The starting design is a nanobody that sits with all three of its binding loops against the target, a response regulator from Telmatobacter sp. DSM 110680.

Target sequence, possibly one domain of the protein: METKRPKVLVIDDEPTHADTLAMVLNISGFEAIAAHSATHGVDLAMQTAFDYLVTDVVMNGMNGIDAAIAIHRLLPNCRILLISGNNDTSPLLDAAIAQGHAFDILAKPVHPTVLLSYLRAPAGTIPE

Starting nanobody: QVQLVESGGGLVRPGGSLRLSCAASGSISNFYVMGWYRQAPGKQRELVARISSGGVTNYADSVKGRFTISRDNAKNAVYLQMNSLKPEDTAVYYCNARDRYPFLGRYWGQGTQVTVSS

Folding the sequences together gives this model.
Amino acid sequence: METKRPKVLVIDDEPTHADTLAMVLNISGFEAIAAHSATHGVDLAMQTAFDYLVTDVVMNGMNGIDAAIAIHRLLPNCRILLISGNNDTSPLLDAAIAQGHAFDILAKPVHPTVLLSYLRAPAGTIPE
Amino acid sequence: QVQLVESGGGLVRPGGSLRLSCAASGSISNFYVMGWYRQAPGKQRELVARISSGGVTNYADSVKGRFTISRDNAKNAVYLQMNSLKPEDTAVYYCNARDRYPFLGRYWGQGTQVTVSS
């Protein structure tokens, strides 16, 4: 019996972090693809309909919030989770709120059990 | 453990005003966004207004110019001043807060009823 595997895009410009998280998701019942830049992640979202986006916020070049906004426009049903480090990201989050976006945020370090619980929750149990 | 408690709802005539308050209790000190949602009978819960810890606001089109959101970061409190109320504003209003831990960081109040009728 075939079970559909939700598709996850993982964006982090630290390649080891992106690849490791994608590997955890792949062994946990998801179909995950890692991108090592926001630009690459947006390009992948143009080609594939992802069910989830998990992206670091502070990255070289395009930041993860700009990537999330772009991907939301491409894939309105994609559920988006930001990953934020110890640095204050408040100006970037404020800019998203000004544009009408209040994305979900998971603080670093990323604990696999917390991430998996978030992704496995039905969309109807997480109000906008 | 965080709890959100709304107050200030009630019955008001069209054109009237109400001020909703929501206070947070608990040890969480820095909600990155707080806001108000509302749900009318038979409808889905909808955003009314949001305010970030930095004071950046976002409003639903249906309430722009009539409602004003504000917050007091020191008290972890958020307020909604509702002016020029219309019957279509009748709903249960829910306070919402989010922190950096979305599994543990989405908090909802129990709601307060606002009824606008003649």

Residues are numbered sequentially along each chain, not by an antibody scheme. The binder's CDR1 and CDR2 loops meet a target helix bearing Leu93, Asp94, Ile97 and Ala98. CDR3 reaches the target strand from Ile105 to Ala107, while its Arg98 and Arg106 form salt bridges with the target's nearby Asp104. Every structure here is computed, and every outcome comes from comparing predicted interfaces rather than from measurement.

The first design combines Arg98Tyr, Asp99Tyr and Tyr101Val in CDR3, and computed binding goes down sharply. No reliable pose emerges. Arg98 had both paired with the target's Asp104 and hydrogen-bonded to the backbone of Ala102. An uncharged tyrosine cannot form a salt bridge, which makes this swap a plausible culprit, though it does not come alone.

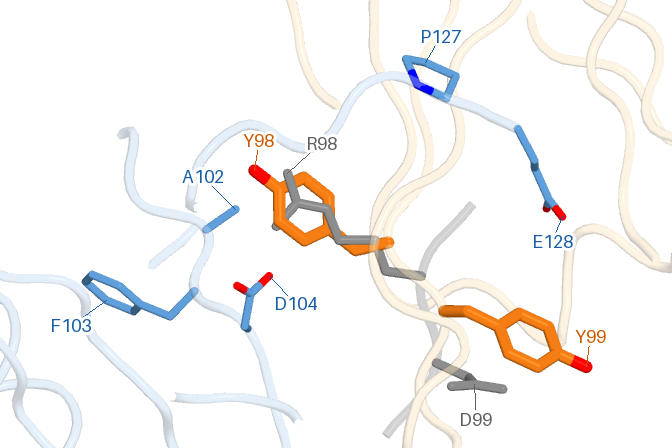
Arg98Tyr and Asp99Tyr near the target's Ala102 and Asp104, with old side chains gray, new ones orange and target residues blue. Dashes in these pictures mark polar contacts in a single prediction; some don't hold up in repeat predictions, and the text doesn't count them.

With Tyr32Met in CDR1 and Arg106Tyr in CDR3, the nanobody is predicted to bind far more weakly, and its placement becomes uncertain. Tyr32 had rested against the target's Leu93, Ile97 and Ile105, a greasy patch that a flexible methionine may cover less well. The charge that Arg106 offered to Asp104 disappears too.

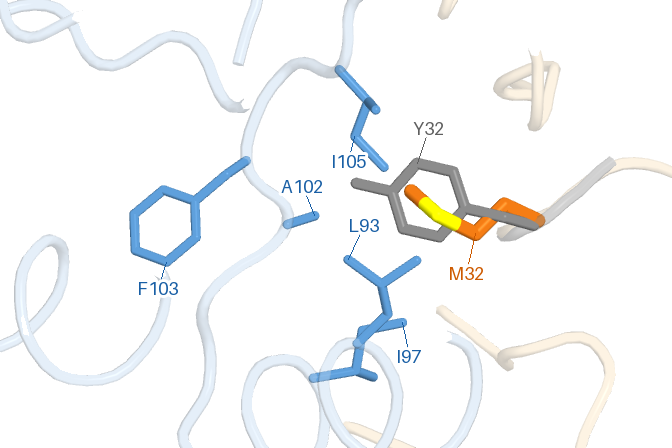
Tyr32Met, laid onto the earlier pose, beside the target's Leu93, Ile97 and Ile105.

Tyr32Ile, Val56His and Pro102Met, one in each loop, send computed binding far down. Again the complex has no dependable structure. Isoleucine keeps position 32 hydrophobic but lacks the ring's reach, and histidine puts a larger, more polar group where Val56 met the target's Asp94 and Ala98. Pro102 had only grazed the target's Leu106.

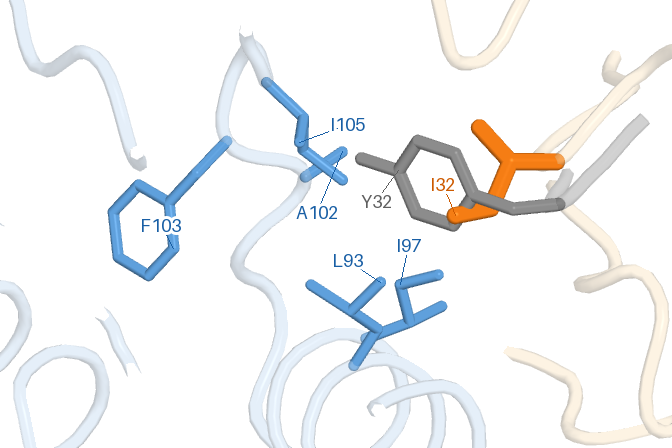
Tyr32Ile near the target's Leu93, Ile97 and Ile105.

Next come Arg50Tyr in CDR2 and Arg106Lys, and the design is predicted to bind more weakly. Tyr50 keeps the contact with the target's Ala102 and adds Gly100, while lysine preserves the salt bridge to Asp104. Elsewhere, the binder's Asn58 gains contacts, but its Arg100 loses hydrogen bonds to the target's Ser84 and Thr89. This mixed exchange does not clearly explain the decline.

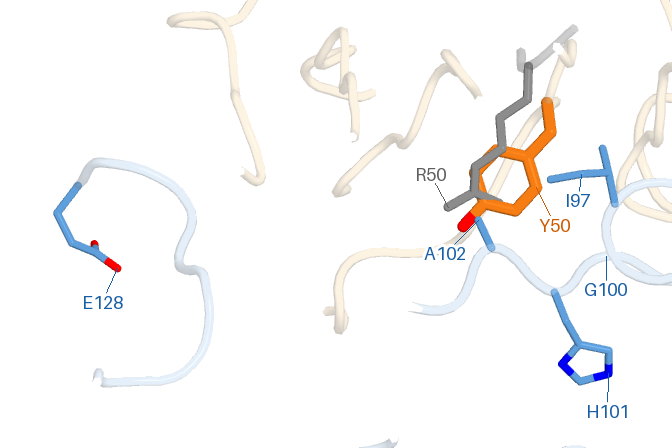
Arg50Tyr beside the target's Gly100 and Ala102.

Computed binding goes down steeply with Ser52Gln and Arg98Ile, and no trustworthy pose remains. The small Ser52 had hydrogen-bonded to the target's Asp94, a spacing that the longer glutamine may not suit. Isoleucine's side chain can supply neither the charge nor the hydrogen bonding of Arg98.

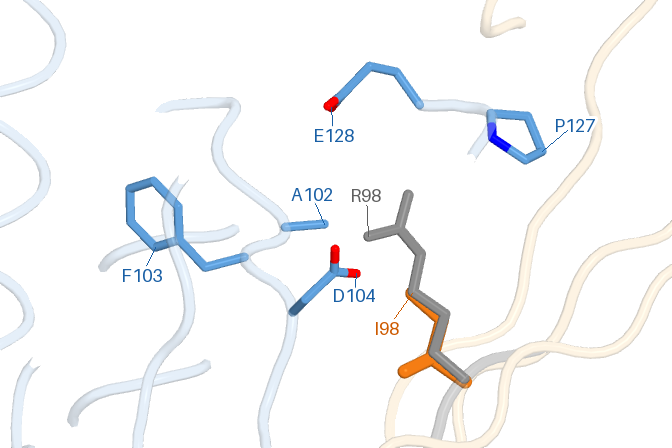
Arg98Ile, laid onto the earlier pose, near the target's Ala102 and Asp104.

The neighbouring CDR3 swaps Pro102Asn and Phe103Ser give a design predicted to bind more tightly. The binder's Phe103 had only brushed the target's Val114, whereas Ser103 hydrogen-bonds to the backbone of Ile105 through both its own backbone and its hydroxyl. Asn102 makes little contact, but removing proline may free the loop to lie along the strand. Although Arg100 lets go of the target's Ser84 and Thr89, this becomes the running best, and both swaps carry forward.

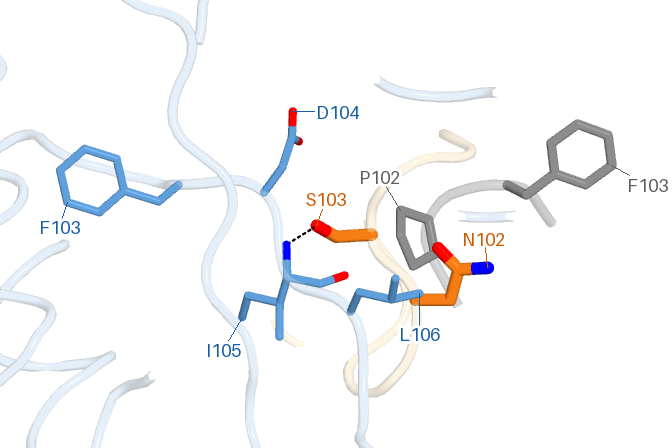
Phe103Ser and Pro102Asn along the target's Asp104, Ile105 and Leu106, with the old binder laid onto the new pose.

Adding Val33Leu in CDR1 and Leu104Phe in CDR3 leaves computed binding about the same. The binder's Leu104 had lain against the target's Asp104 and Tyr118, and the new ring meets Ser117, Tyr118 and Ala121. Leu33 still touches the target's Ile97, but the binder's Tyr32 and Arg50 lose it, while Arg100 recovers hydrogen bonds. Gains and losses seem to cancel, and neither swap is kept.

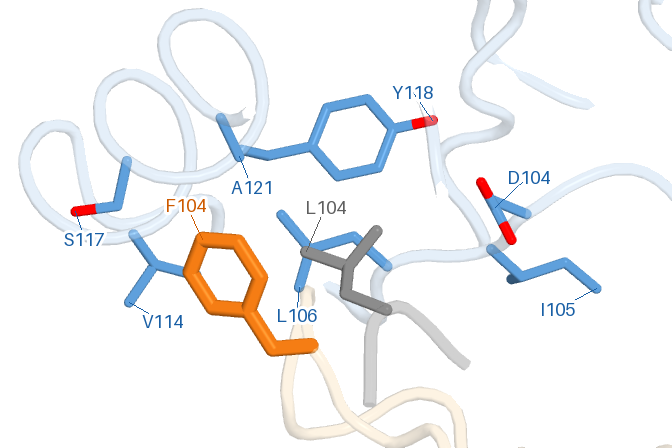
Leu104Phe near the target's Ser117, Tyr118 and Ala121.

A design with Val33Trp, Arg100Thr and Leu104Tyr is predicted to bind much more weakly. Its position on the target is unresolved, so only the old contacts offer clues. Tryptophan may crowd the target's Ile97, threonine may be too short to reach Ser90 as Arg100 does in the running best, and tyrosine brings a hydroxyl to a largely hydrophobic spot.

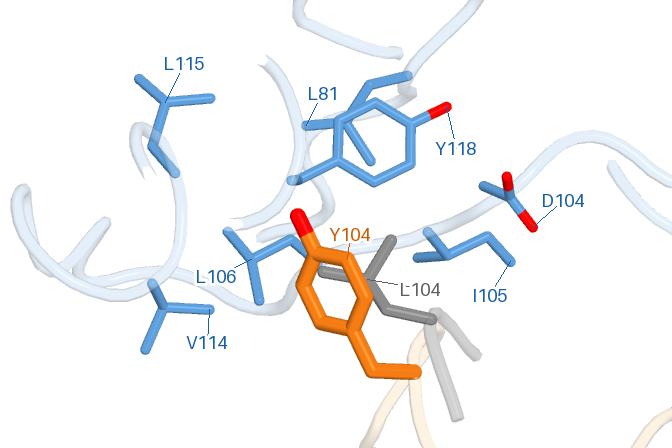
Leu104Tyr, laid onto the earlier pose, near the target's Leu106, Val114 and Tyr118.

When Tyr32Thr is paired with Gly54His in CDR2, computed binding goes down a long way and no convincing complex forms. In the running best, Tyr32 covers the target's Leu93, Ile97, Ala102 and Ile105 and hydrogen-bonds to the backbone of Phe103. Threonine is probably too small to do both jobs. Histidine also adds bulk where Gly54 skimmed the target's Asp94.

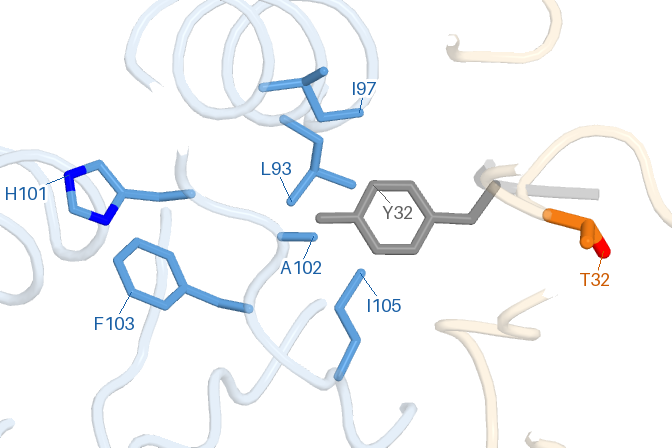
Tyr32Thr facing the target's Leu93, Ile97, Phe103 and Ile105.

Tyr32Trp with Asn58Val in CDR2 is predicted to bind far more weakly, with no settled pose. Tryptophan is aromatic but wider than tyrosine and has no hydroxyl, so a ring alone may not be enough here. The swap at Asn58, which lay against the target's Ile97, could also contribute.

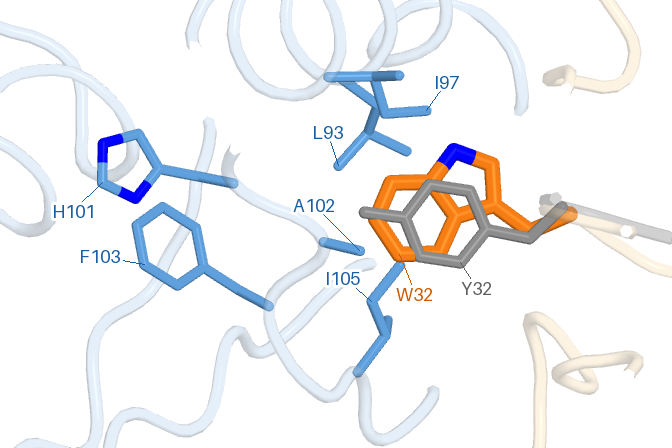
Tyr32Trp among the target's Leu93, Ile97, Phe103 and Ile105.

Gly54Ser and Leu104Phe together leave computed binding essentially unchanged. Ser54 gains a hydrogen bond to the target's Asp94, and Phe104 leans on Tyr118. However, the binder's Arg50, Val56 and Asn58 all lose contact with the target's Ile97, which may offset the new bond. The running best stands.

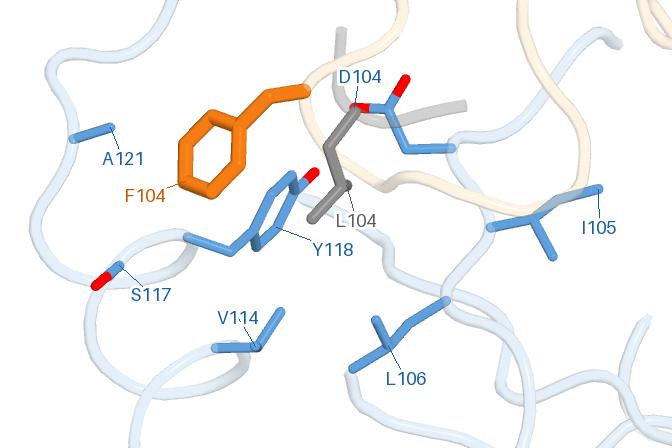
Leu104Phe beside the target's Tyr118.

Tyr32Val and Asn102Val make computed binding go down. Val102 looks productive, meeting the target's Asp104, Ile105 and Tyr118 and pairing backbones with Ile105. But Val32 holds no lasting contact, Val33 leaves the target's Ile97, and Ser103 loses its side-chain hydrogen bond. Extra contact along the strand apparently fails to make up for these losses.

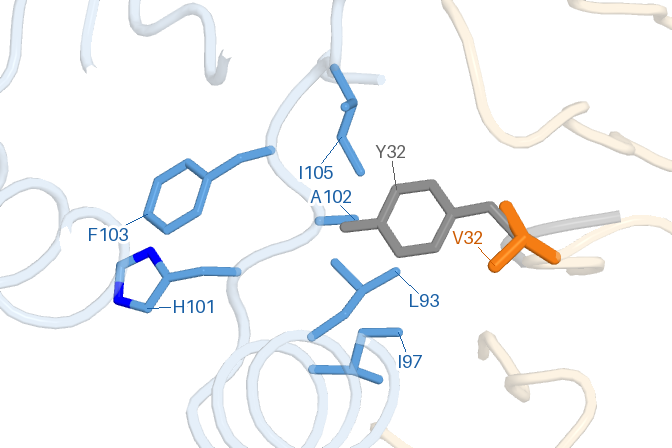
Tyr32Val near the target's Leu93, Ile97 and Ile105.

With Ser52Thr and Leu104Ala, the nanobody is predicted to bind much more weakly. Thr52 keeps the hydrogen bond to the target's Asp94 and adds contact with Ile97, though Tyr32 and Val56 lose theirs. Ala104 scarcely reaches the target's Asp104 and Tyr118, and neighbouring Ser103 loses its side-chain bond to the strand. A larger hydrophobic residue at 104 may help hold this stretch of CDR3 in place.

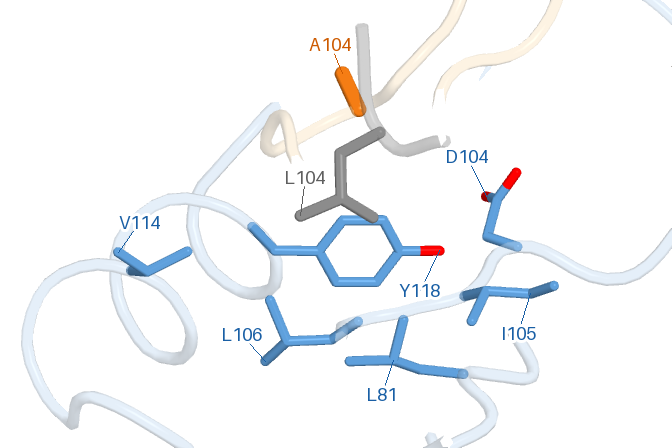
Leu104Ala opposite the target's Asp104 and Tyr118.

Computed binding goes far down for Val33Thr, Arg50Tyr and Ser103Gly. Gly103 gives up serine's hydrogen bonds to the target's Ile105, and the more polar Thr33 makes only glancing contact with Ile97. Tyr50 keeps most of what Arg50 touches in the running best but drops a hydrogen bond to the backbone of the target's Glu128. The damage may well be shared.

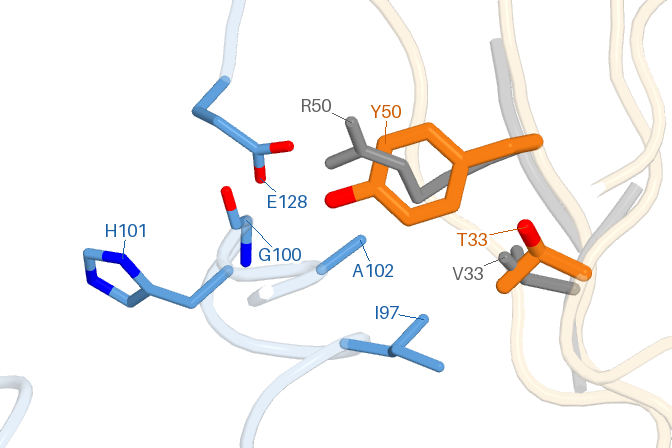
Arg50Tyr and Val33Thr near the target's Ile97, Ala102 and Glu128.

The combination of Ser52Asn, Gly54Ala and Leu104Tyr is predicted to bind far more weakly, and cannot be placed reliably. Both CDR2 swaps enlarge small residues next to the target's Asp94, where room may be limited. Tyrosine at 104 again accompanies a large loss, though never as the only swap.

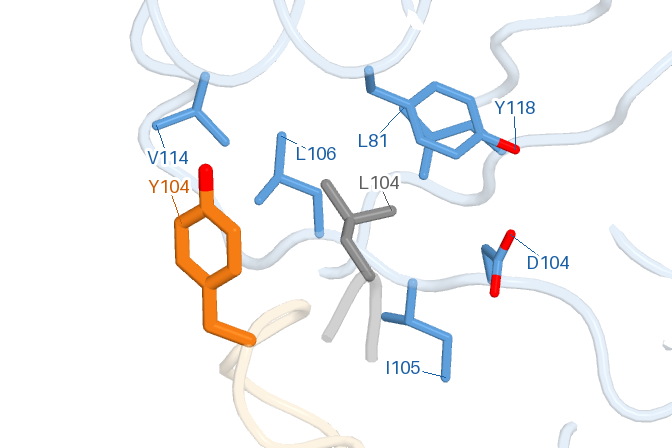
Leu104Tyr, laid onto the earlier pose, by the target's Leu81, Val114 and Tyr118.

Val56Tyr and Leu104Trp both introduce big rings, and computed binding goes down sharply. Tyr56 retains the target's Asp94 but loses valine's contacts with Ile97 and Ala98. Trp104 meets Val114 and Tyr118 while leaving the target's Asp104. The binder's Ser52 gains some contact with the helix, so the changes only partly explain a drop this large.

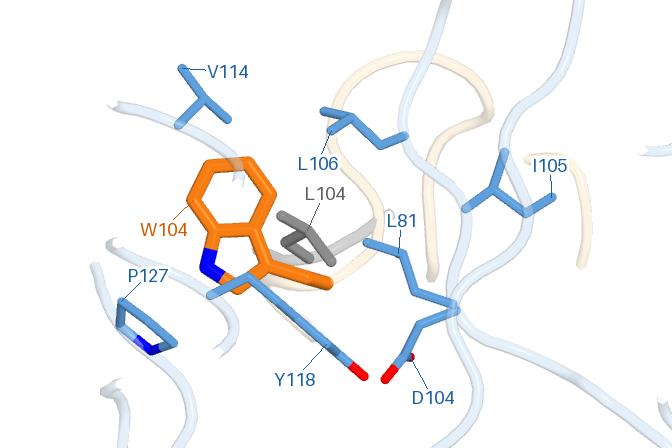
Leu104Trp beside the target's Val114 and Tyr118.

For Val56Ala, Tyr101Val and Leu104Phe, computed binding goes up. Phe104 now nestles among the target's Leu81, Asp104, Leu106, Val114 and Tyr118, a mostly hydrophobic pocket well suited to its ring. Val101 keeps tyrosine's backbone hydrogen bond to the target's Ala107, and Ala56 touches just Asp94. Phe104 brought no net gain with other partners, so the smaller side chains may help it settle deeper. All three swaps carry forward into the new running best.

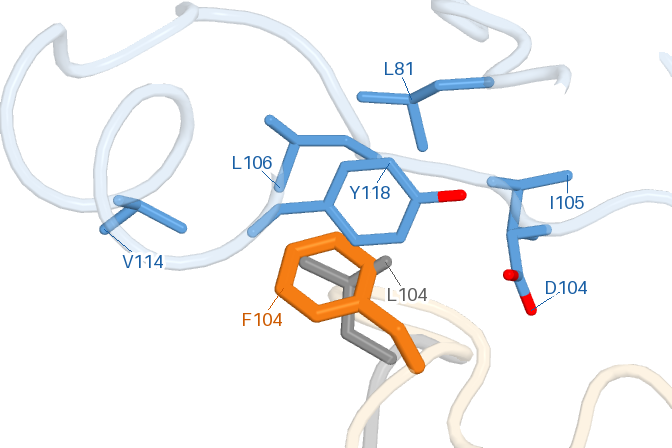
Leu104Phe among the target's Leu81, Leu106, Val114 and Tyr118.

Built on that design, Arg100Phe with Arg106Tyr is predicted to bind more weakly. Arg100 had been making only light contact, and Phe100 presses against the target's Leu93 and Ile105. But Tyr106 forfeits the salt bridge to the target's Asp104, and Val101 and Ser103 lose their backbone pairing with the strand. The new hydrophobic contact seems a poor trade for these polar ones.

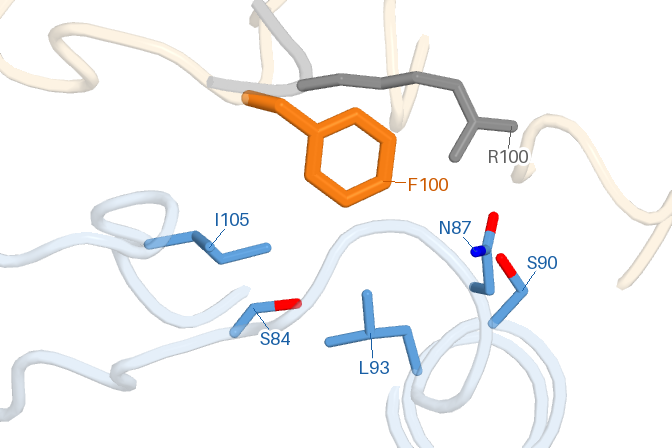
Arg100Phe near the target's Leu93 and Ile105.

The best design overall carries Val56Ala, Tyr101Val, Pro102Asn, Phe103Ser and Leu104Phe. It is predicted to bind far more tightly than the start, with moderate confidence in the modelled interface.

Final nanobody: QVQLVESGGGLVRPGGSLRLSCAASGSISNFYVMGWYRQAPGKQRELVARISSGGATNYADSVKGRFTISRDNAKNAVYLQMNSLKPEDTAVYYCNARDRVNSFGRYWGQGTQVTVSS

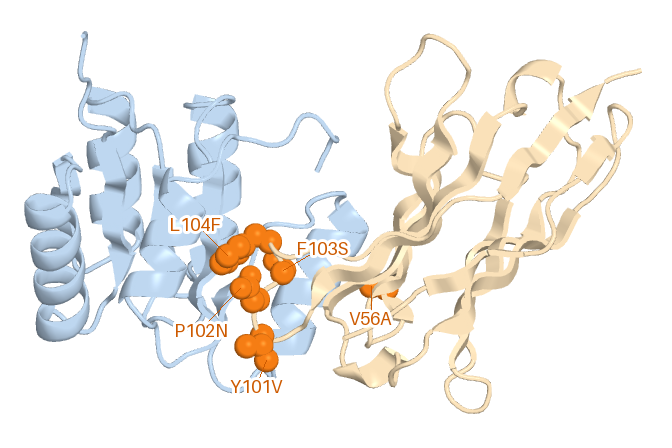
The whole final complex, with the target pale blue, the binder pale orange and side chains that differ from the start as orange spheres.

For this target, the predictions favor a CDR3 that follows the exposed strand, with backbone hydrogen bonds from binder positions 101 and 103 to the target's Ala107 and Ile105. Position 101 can do this with a modest valine, while serine at 103 adds a bond through its hydroxyl. Beside them, phenylalanine at 104 can fill the pocket by the target's Leu106, Val114 and Tyr118, given suitable swaps elsewhere. Arginines at 98 and 106 complement the target's Asp104.

On the helix side, the predictions favor tyrosine at binder position 32 over the target's Leu93, Ile97 and Ile105, supported by Val33 and Arg50 against Ile97. Small residues suit the approach to Asp94, with serine at 52 and alanine or valine at 56. At the edge, the framework's Tyr37, Arg45 and Trp108 meet the target's Ile126.

Because the swaps always come in groups, the cautions are inferences. Avoid replacing Tyr32, removing the positive charge at 98 or 106, enlarging 52 or 56, putting tyrosine at 50, or using alanine, tyrosine or tryptophan at 104, since every design that does so is predicted to bind more weakly.